Nanobody design against a DUF1364 domain protein

A tryptophan, with its broad aromatic ring, sits on a helix of our target, a DUF1364 domain-containing protein from Rhodobacterales. Small alanines and a tyrosine lie nearby, while a neighbouring stretch of chain supplies a phenylalanine and an arginine. The binder is a nanobody. All structures and outcomes here are model predictions, and experiments might show different effects on binding.

Target sequence: MTIFIQNPALLPKVRSRALLDAAKDMPCTLRIASFLPGGKCSPQPTVVPCHIKSVGKGMGSKSSDLHVAAGCQACHDILDWRDKHGAEYIADRYAAALAWQVVNAIYETQHRWVEAGLIEVPGAEILK

Starting nanobody: QVQLVETGGGLVQAGGSLRLSCATSGFISSLNIMGWYRQAPGKERELVASITGIDIADYADSVKGRFTISRDNAKNTISLEMNSLKPDDTAVYYCNILGPPPGEADNWGQGTQVTVSS

Predicted structure:
Amino acid sequence: MTIFIQNPALLPKVRSRALLDAAKDMPCTLRIASFLPGGKCSPQPTVVPCHIKSVGKGMGSKSSDLHVAAGCQACHDILDWRDKHGAEYIADRYAAALAWQVVNAIYETQHRWVEAGLIEVPGAEILK
Amino acid sequence: QVQLVETGGGLVQAGGSLRLSCATSGFISSLNIMGWYRQAPGKERELVASITGIDIADYADSVKGRFTISRDNAKNTISLEMNSLKPDDTAVYYCNILGPPPGEADNWGQGTQVTVSS
């Protein structure tokens, strides 16, 4: 009987400067600043690759470059709790929406990498 | 562009109920988070309820326990059932996608007026 849950922080990690550099040219995919009253994304060029943390709080290592979301300053500050009031407002009221939007941001970032040819899926086609 | 049409508003006495409906045209992915917002005169538009693509709902403190958001993917509609209405709930109500892309941030319908009298 095995009751141990795999630690996602132990999964093989991808490192790619090309992926991270491309994320800086994307629009913000997080867009969680708009969950705040009167909130909005920061204007370009504030978008950076935001590594989404794994569930195992770690030894300070970053997650895989596959698990970044392109995020503007305002959204990144919320996600990392540097904007404590914004993060608390959302976490207290819209936790499910926050979690779902982070998943969507990873999906959108990965989709944009595929469109840019930085990730290739053998045998796949892009459906429009 | 997705078009959004809100209906079901009206005048109701305090303690009453209303059911708002939002018809969407164009493609709305099941991954989108949908929400109901409201805006009272002189105030900023605020999110009051949201629903994820797997039907998990969140609510603002001021409406929790009184409002219920629901999603009907077959009809492309989002609903807001409002019970135990208070005069402070008076506002124009709007539906929209949460976290719209920057070019889509101003894509709003006309909204539907809800007025709750004492």

Residues are numbered sequentially along each chain, without an antibody numbering scheme. At the start, the binder's CDR1 and CDR2 loops gather around the target helix bearing Ala96, Ala97 and Trp100. CDR3 reaches the target's Arg31 and Phe35, and the framework meets its Gly38, Arg93 and Tyr94. Each round makes substitutions in the running best and is compared with it.

1. What does P100G do in CDR3, where the binder's proline only grazes the target's Arg31 and Ser34? The design ranks better and becomes the running best. Gly100 makes a backbone hydrogen bond to Arg31, and the binder's Gly99 gains one to target Gln101. Removing the proline ring probably frees the loop to position its backbone for these bonds.

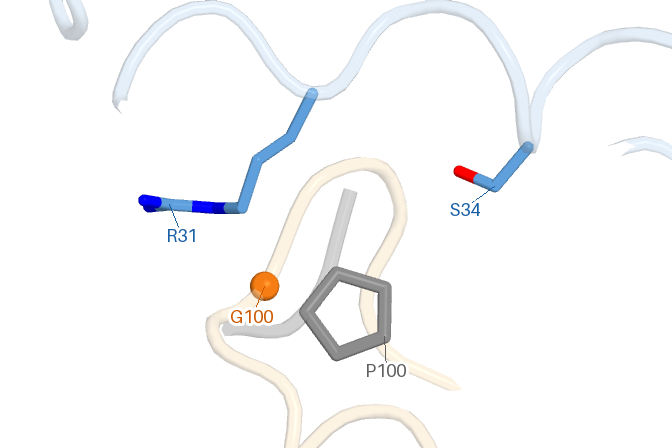
P100G is shown near Arg31 and Ser34, with the old side chain in gray, the new in orange and target residues in blue. The close-ups each come from a single predicted structure, whose polar contacts are dashed; the text follows the consensus of the predictions, so the two can differ.

2. How does I56V fare, shortening a CDR2 isoleucine that rests against target Ala96? The substitution is predicted to be neutral, so Ile56 stays. Valine keeps the contact, which suggests that the extra carbon contributes little.

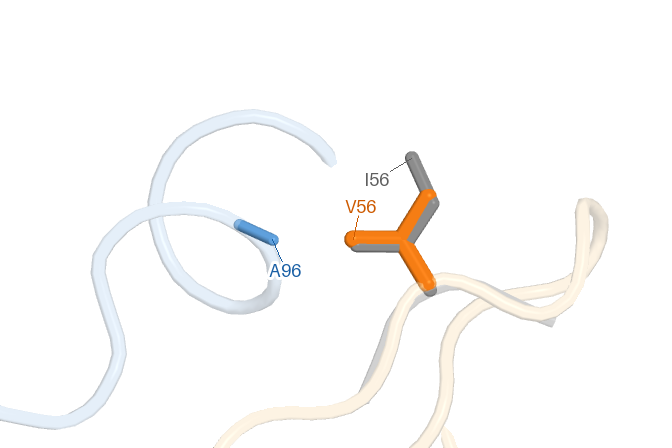
I56V is shown beside target Ala96.

3. What follows from L98F+G99L in CDR3, where Leu98 leans on target Phe35 and the Gly99 backbone bonds to target Arg31 and Gln101? The design ranks far worse and is dropped. It has no reliable modelled placement, so there are no new contacts to read. Added bulk may crowd the loop, but either substitution could be responsible.

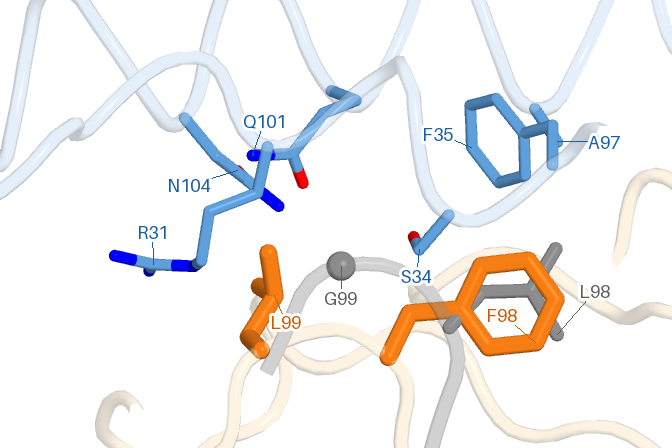
L98F+G99L is shown with target residues including Arg31, Phe35 and Gln101.

4. Consider T52L in CDR2: what happens when the threonine touching target Ala96 and Trp100 becomes leucine? The modelled interface deteriorates sharply, and Thr52 stays. Leucine still meets Trp100 but loses Ala96. The binder's Ile54 and Ile56 also lose their contacts with those residues, and its Gly99 no longer bonds to Gln101. A larger side chain here seems to push the surrounding loop off the helix.

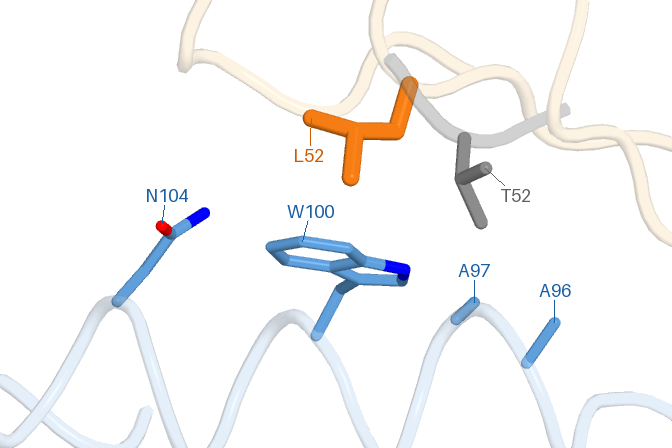
T52L is shown with target Ala96, Ala97, Trp100 and Asn104.

5. Where does I56V+Y59F lead, given that in CDR2 Ile56 touches target Ala96 and Tyr59 only brushes target Arg93 and Tyr94? Predicted affinity is essentially unchanged, and the running best stands. Both replacements keep the old contacts. Since I56V alone is neutral, the hydroxyl of the binder's tyrosine appears dispensable too.

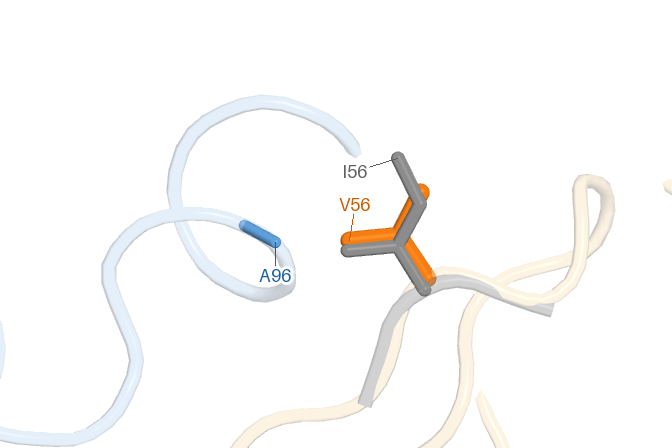
I56V is shown at target Ala96.

6. What should we expect from I33Y+S50G? In CDR1, Ile33 nestles against target Ala97, Trp100 and Gln101, while Ser50 of CDR2 lightly touches target Tyr94 and Ala97. The pair is predicted to be strongly deleterious and is discarded. Tyr33 retains only Ala97, Gly50 makes no lasting contact, and the salt bridge from binder Asp61 to target Arg93 disappears. A rigid ring may fit poorly beside Trp100, although the glycine could share the blame.

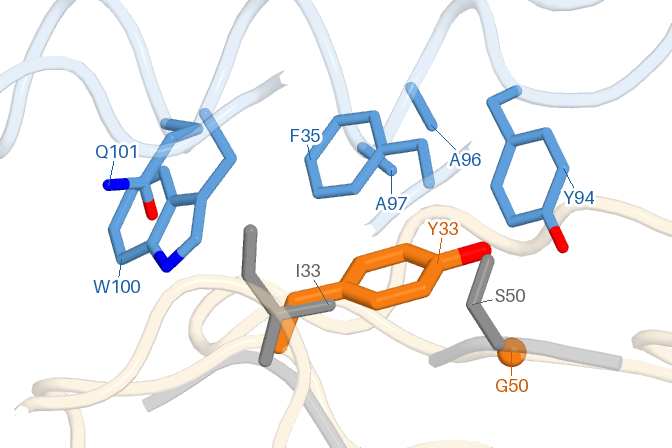
I33Y+S50G is shown with target residues including Tyr94, Ala97, Trp100 and Gln101.

7. How about G100E, which puts an acid in place of the binder glycine whose backbone bonds to target Arg31? This is expected to hurt, so Gly100 remains. Glutamate hardly reaches the arginine, and the bond from binder Gly99 to target Gln101 is lost, though binder Pro102 now touches Arg31. Backbone freedom apparently matters more here than an opposite charge.

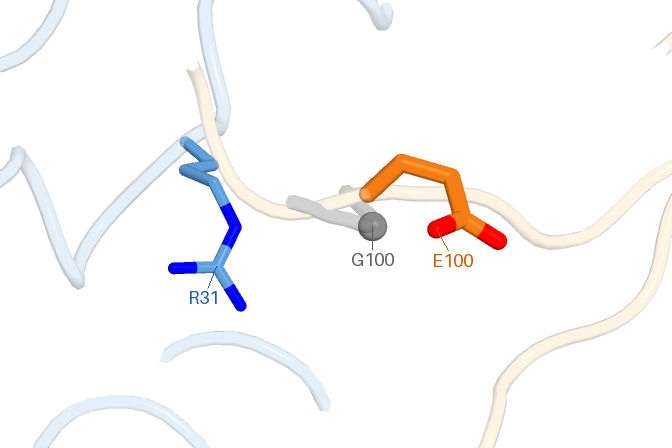
G100E is shown next to target Arg31.

8. What comes of T52F+I56K, replacing two CDR2 residues that both touch target Ala96, with Thr52 also meeting Trp100? The design ranks worse and is set aside. The binder shifts position: Phe52 lies against target Tyr94, Ala96 and Ala97, while Lys56 merely skims Arg93. The binder's Leu31 loses its backbone bonds to target Trp100 and Asn104, and its Ile33 trades Trp100 for Phe35 and Tyr94. Bulk at position 52 may again be the trouble, but the lysine's role cannot be separated.

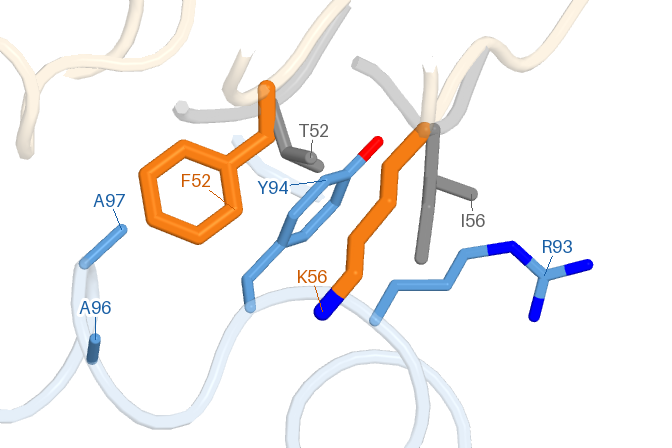
T52F+I56K is shown with target Arg93, Tyr94, Ala96 and Ala97, with the old binder laid onto the new pose.

9. And I33M+E104Q, where binder Ile33 contacts target Ala97, Trp100 and Gln101, and Glu104 of CDR3 has no stable partner? Predicted affinity increases, and both substitutions enter the running best. Met33 keeps the same partners, Gln104 remains unengaged, and binder Leu31 loses its bond to target Asn104. These contacts do not explain the gain. Flexible methionine might fit the helix more closely, or removing a charge might help.

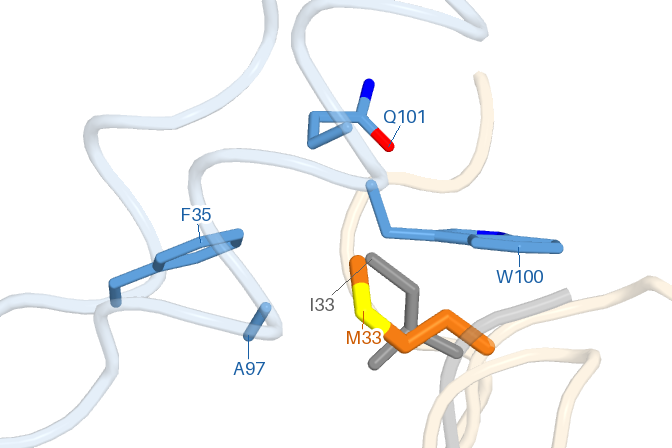
I33M is shown among target Phe35, Ala97, Trp100 and Gln101.

10. What is the effect of D58M+G100S? In CDR2, Asp58 sits against target Arg93, Tyr94 and Ala96 and hydrogen-bonds to the backbone of Ala95, Ala96 and Ala97; binder Gly100 bonds to target Arg31. Predicted affinity decreases greatly, and neither is kept. Met58 lies instead by target Ala97, Trp100 and Gln101, Ser100 has no consistent contact, and framework contacts with target Pro37 and Gly38 vanish. A carboxylate suits the free backbone NH groups at the start of a helix, and methionine cannot take over that role. Losing the glycine may add to the damage.

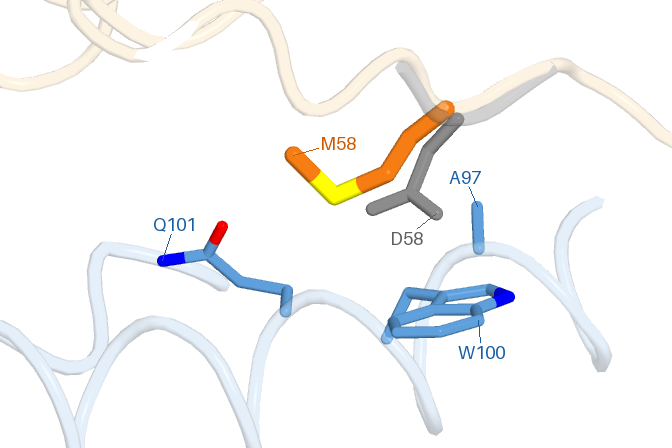
D58M is shown with target Ala97, Trp100 and Gln101, with the old binder superimposed on the new pose.

11. What happens with T52F+P101R, when binder Thr52 touches target Ala96 and Trp100, and Pro101 of CDR3 rests on target Arg31? The pair is expected to hurt badly, leaving the running best unchanged. No trustworthy binding arrangement emerges. Crowding at position 52 would fit the earlier rounds, and the new arginine might also repel Arg31.

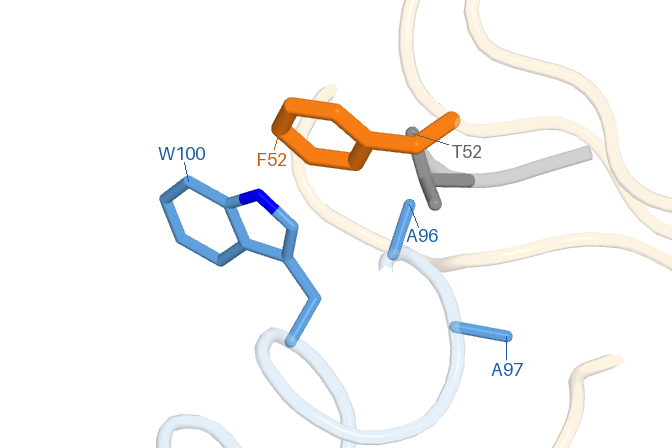
T52F is shown with target Ala96, Ala97 and Trp100.

12. How does L31N+L98V turn out, given that the Leu31 backbone in CDR1 bonds to target Trp100 and binder Leu98 contacts target Phe35? The modelled interface improves, and both are carried forward. Asn31 only just touches Trp100, while Val98 holds on to Phe35. The binder's Met33 gains Phe35 but loses Gln101, and its Thr52 loses Ala96. The smaller valine may make room for methionine beside the phenylalanine, though neither substitution is tested alone.

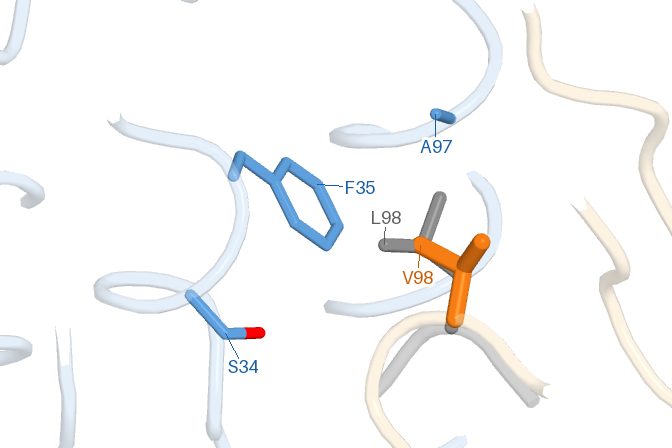
L98V is shown near target Ser34, Phe35 and Ala97.

13. Take N32H+Y59D: what follows when Asn32 of CDR1 has no regular target contact and binder Tyr59 just skirts target Arg93 and Tyr94? The pair is predicted to be deleterious and is not adopted. Both positions stay peripheral, but binder Asp58 loses its bond to the target's Ala95 backbone. Since phenylalanine is tolerated at 59, a ring there may support its neighbour, or a second acid may disturb it. The histidine could also contribute.

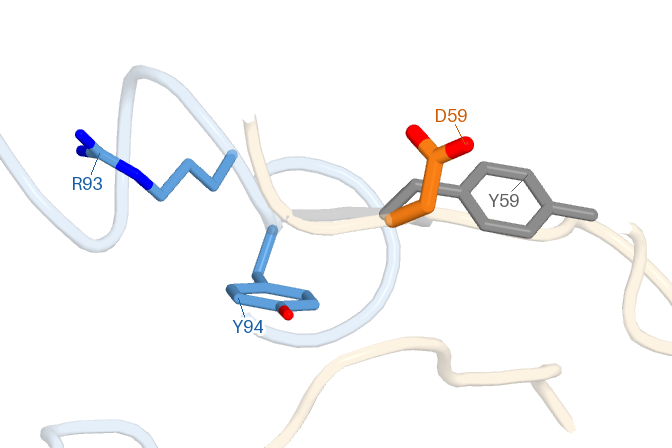
Y59D is shown beside target Arg93 and Tyr94.

14. What does I54K+D58G bring, replacing a CDR2 isoleucine on target Trp100 and the aspartate bonded to the target's helix backbone? The design ranks worse, so both original residues stay. Lys54 still lies against Trp100, but Gly58 makes only glancing contact with Arg93 and Tyr94. The binder's Ser50 and Thr52 pick up contacts nearby, while its Met33 swaps Phe35 for Gln101. The missing aspartate hydrogen bonds are a likely cost, perhaps along with placing a charge by the tryptophan.

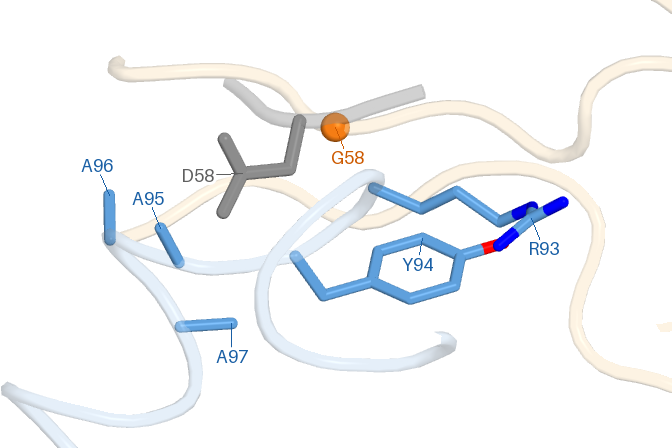
D58G is shown with the target stretch from Arg93 to Ala97.

15. What about G53S+I54Y in CDR2, where Gly53 grazes target Trp100 and Ile54 lies against it? The design ranks much worse and is dropped. Ser53 now touches and hydrogen-bonds to Trp100, Tyr54 keeps contact with it, and binder Met33 regains target Gln101. The contacts leave the decline unexplained; the loop may need glycine's flexibility or lack room for tyrosine.

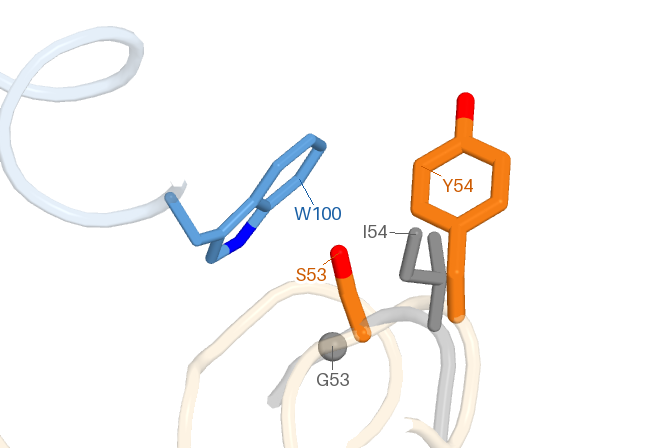
G53S+I54Y is shown around target Trp100.

The overall best comes from round 12 and carries L31N+I33M+L98V+P100G+E104Q. It ranks far better than the start, and its interface is predicted with moderate confidence.

Final nanobody: QVQLVETGGGLVQAGGSLRLSCATSGFISSNNMMGWYRQAPGKERELVASITGIDIADYADSVKGRFTISRDNAKNTISLEMNSLKPDDTAVYYCNIVGGPPGQADNWGQGTQVTVSS

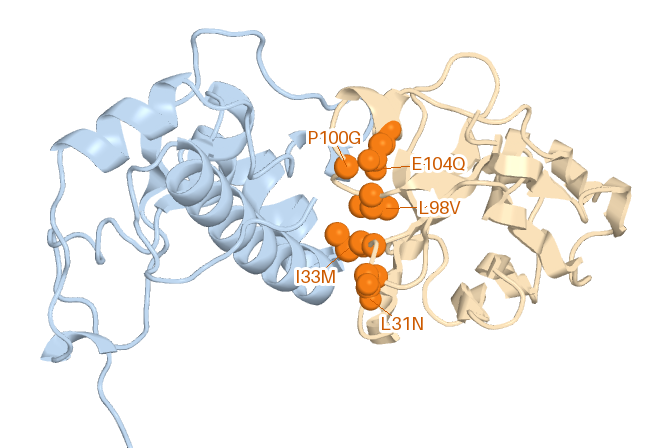
The final complex is shown with the target in pale blue, the binder in pale orange and side chains that differ from the start as orange spheres.

What does this target want? The predictions favor modest, mostly nonpolar side chains around its Phe35, Ala96, Ala97 and Trp100: binder Met33, Thr52, Ile54 and Val98, with isoleucine or valine at 56. They favor binder Asp58 at the start of the helix, and glycines at 99 and 100, with Gly99 bonding through its backbone to target Arg31 and Gln101 and Pro101 resting on Arg31. The framework completes the modelled interface, with Glu44 to Glu46 at target Pro37 and Gly38, Leu47 and Ala60 bonding to Tyr94, and Asp61 pairing with Arg93.

The clearest things to avoid are leucine at binder position 52 and glutamate at 100, each predicted to hurt on its own. Paired substitutions also argue, less directly, against replacing Asp58 or putting aromatic rings at 33, 52, 54 or 98.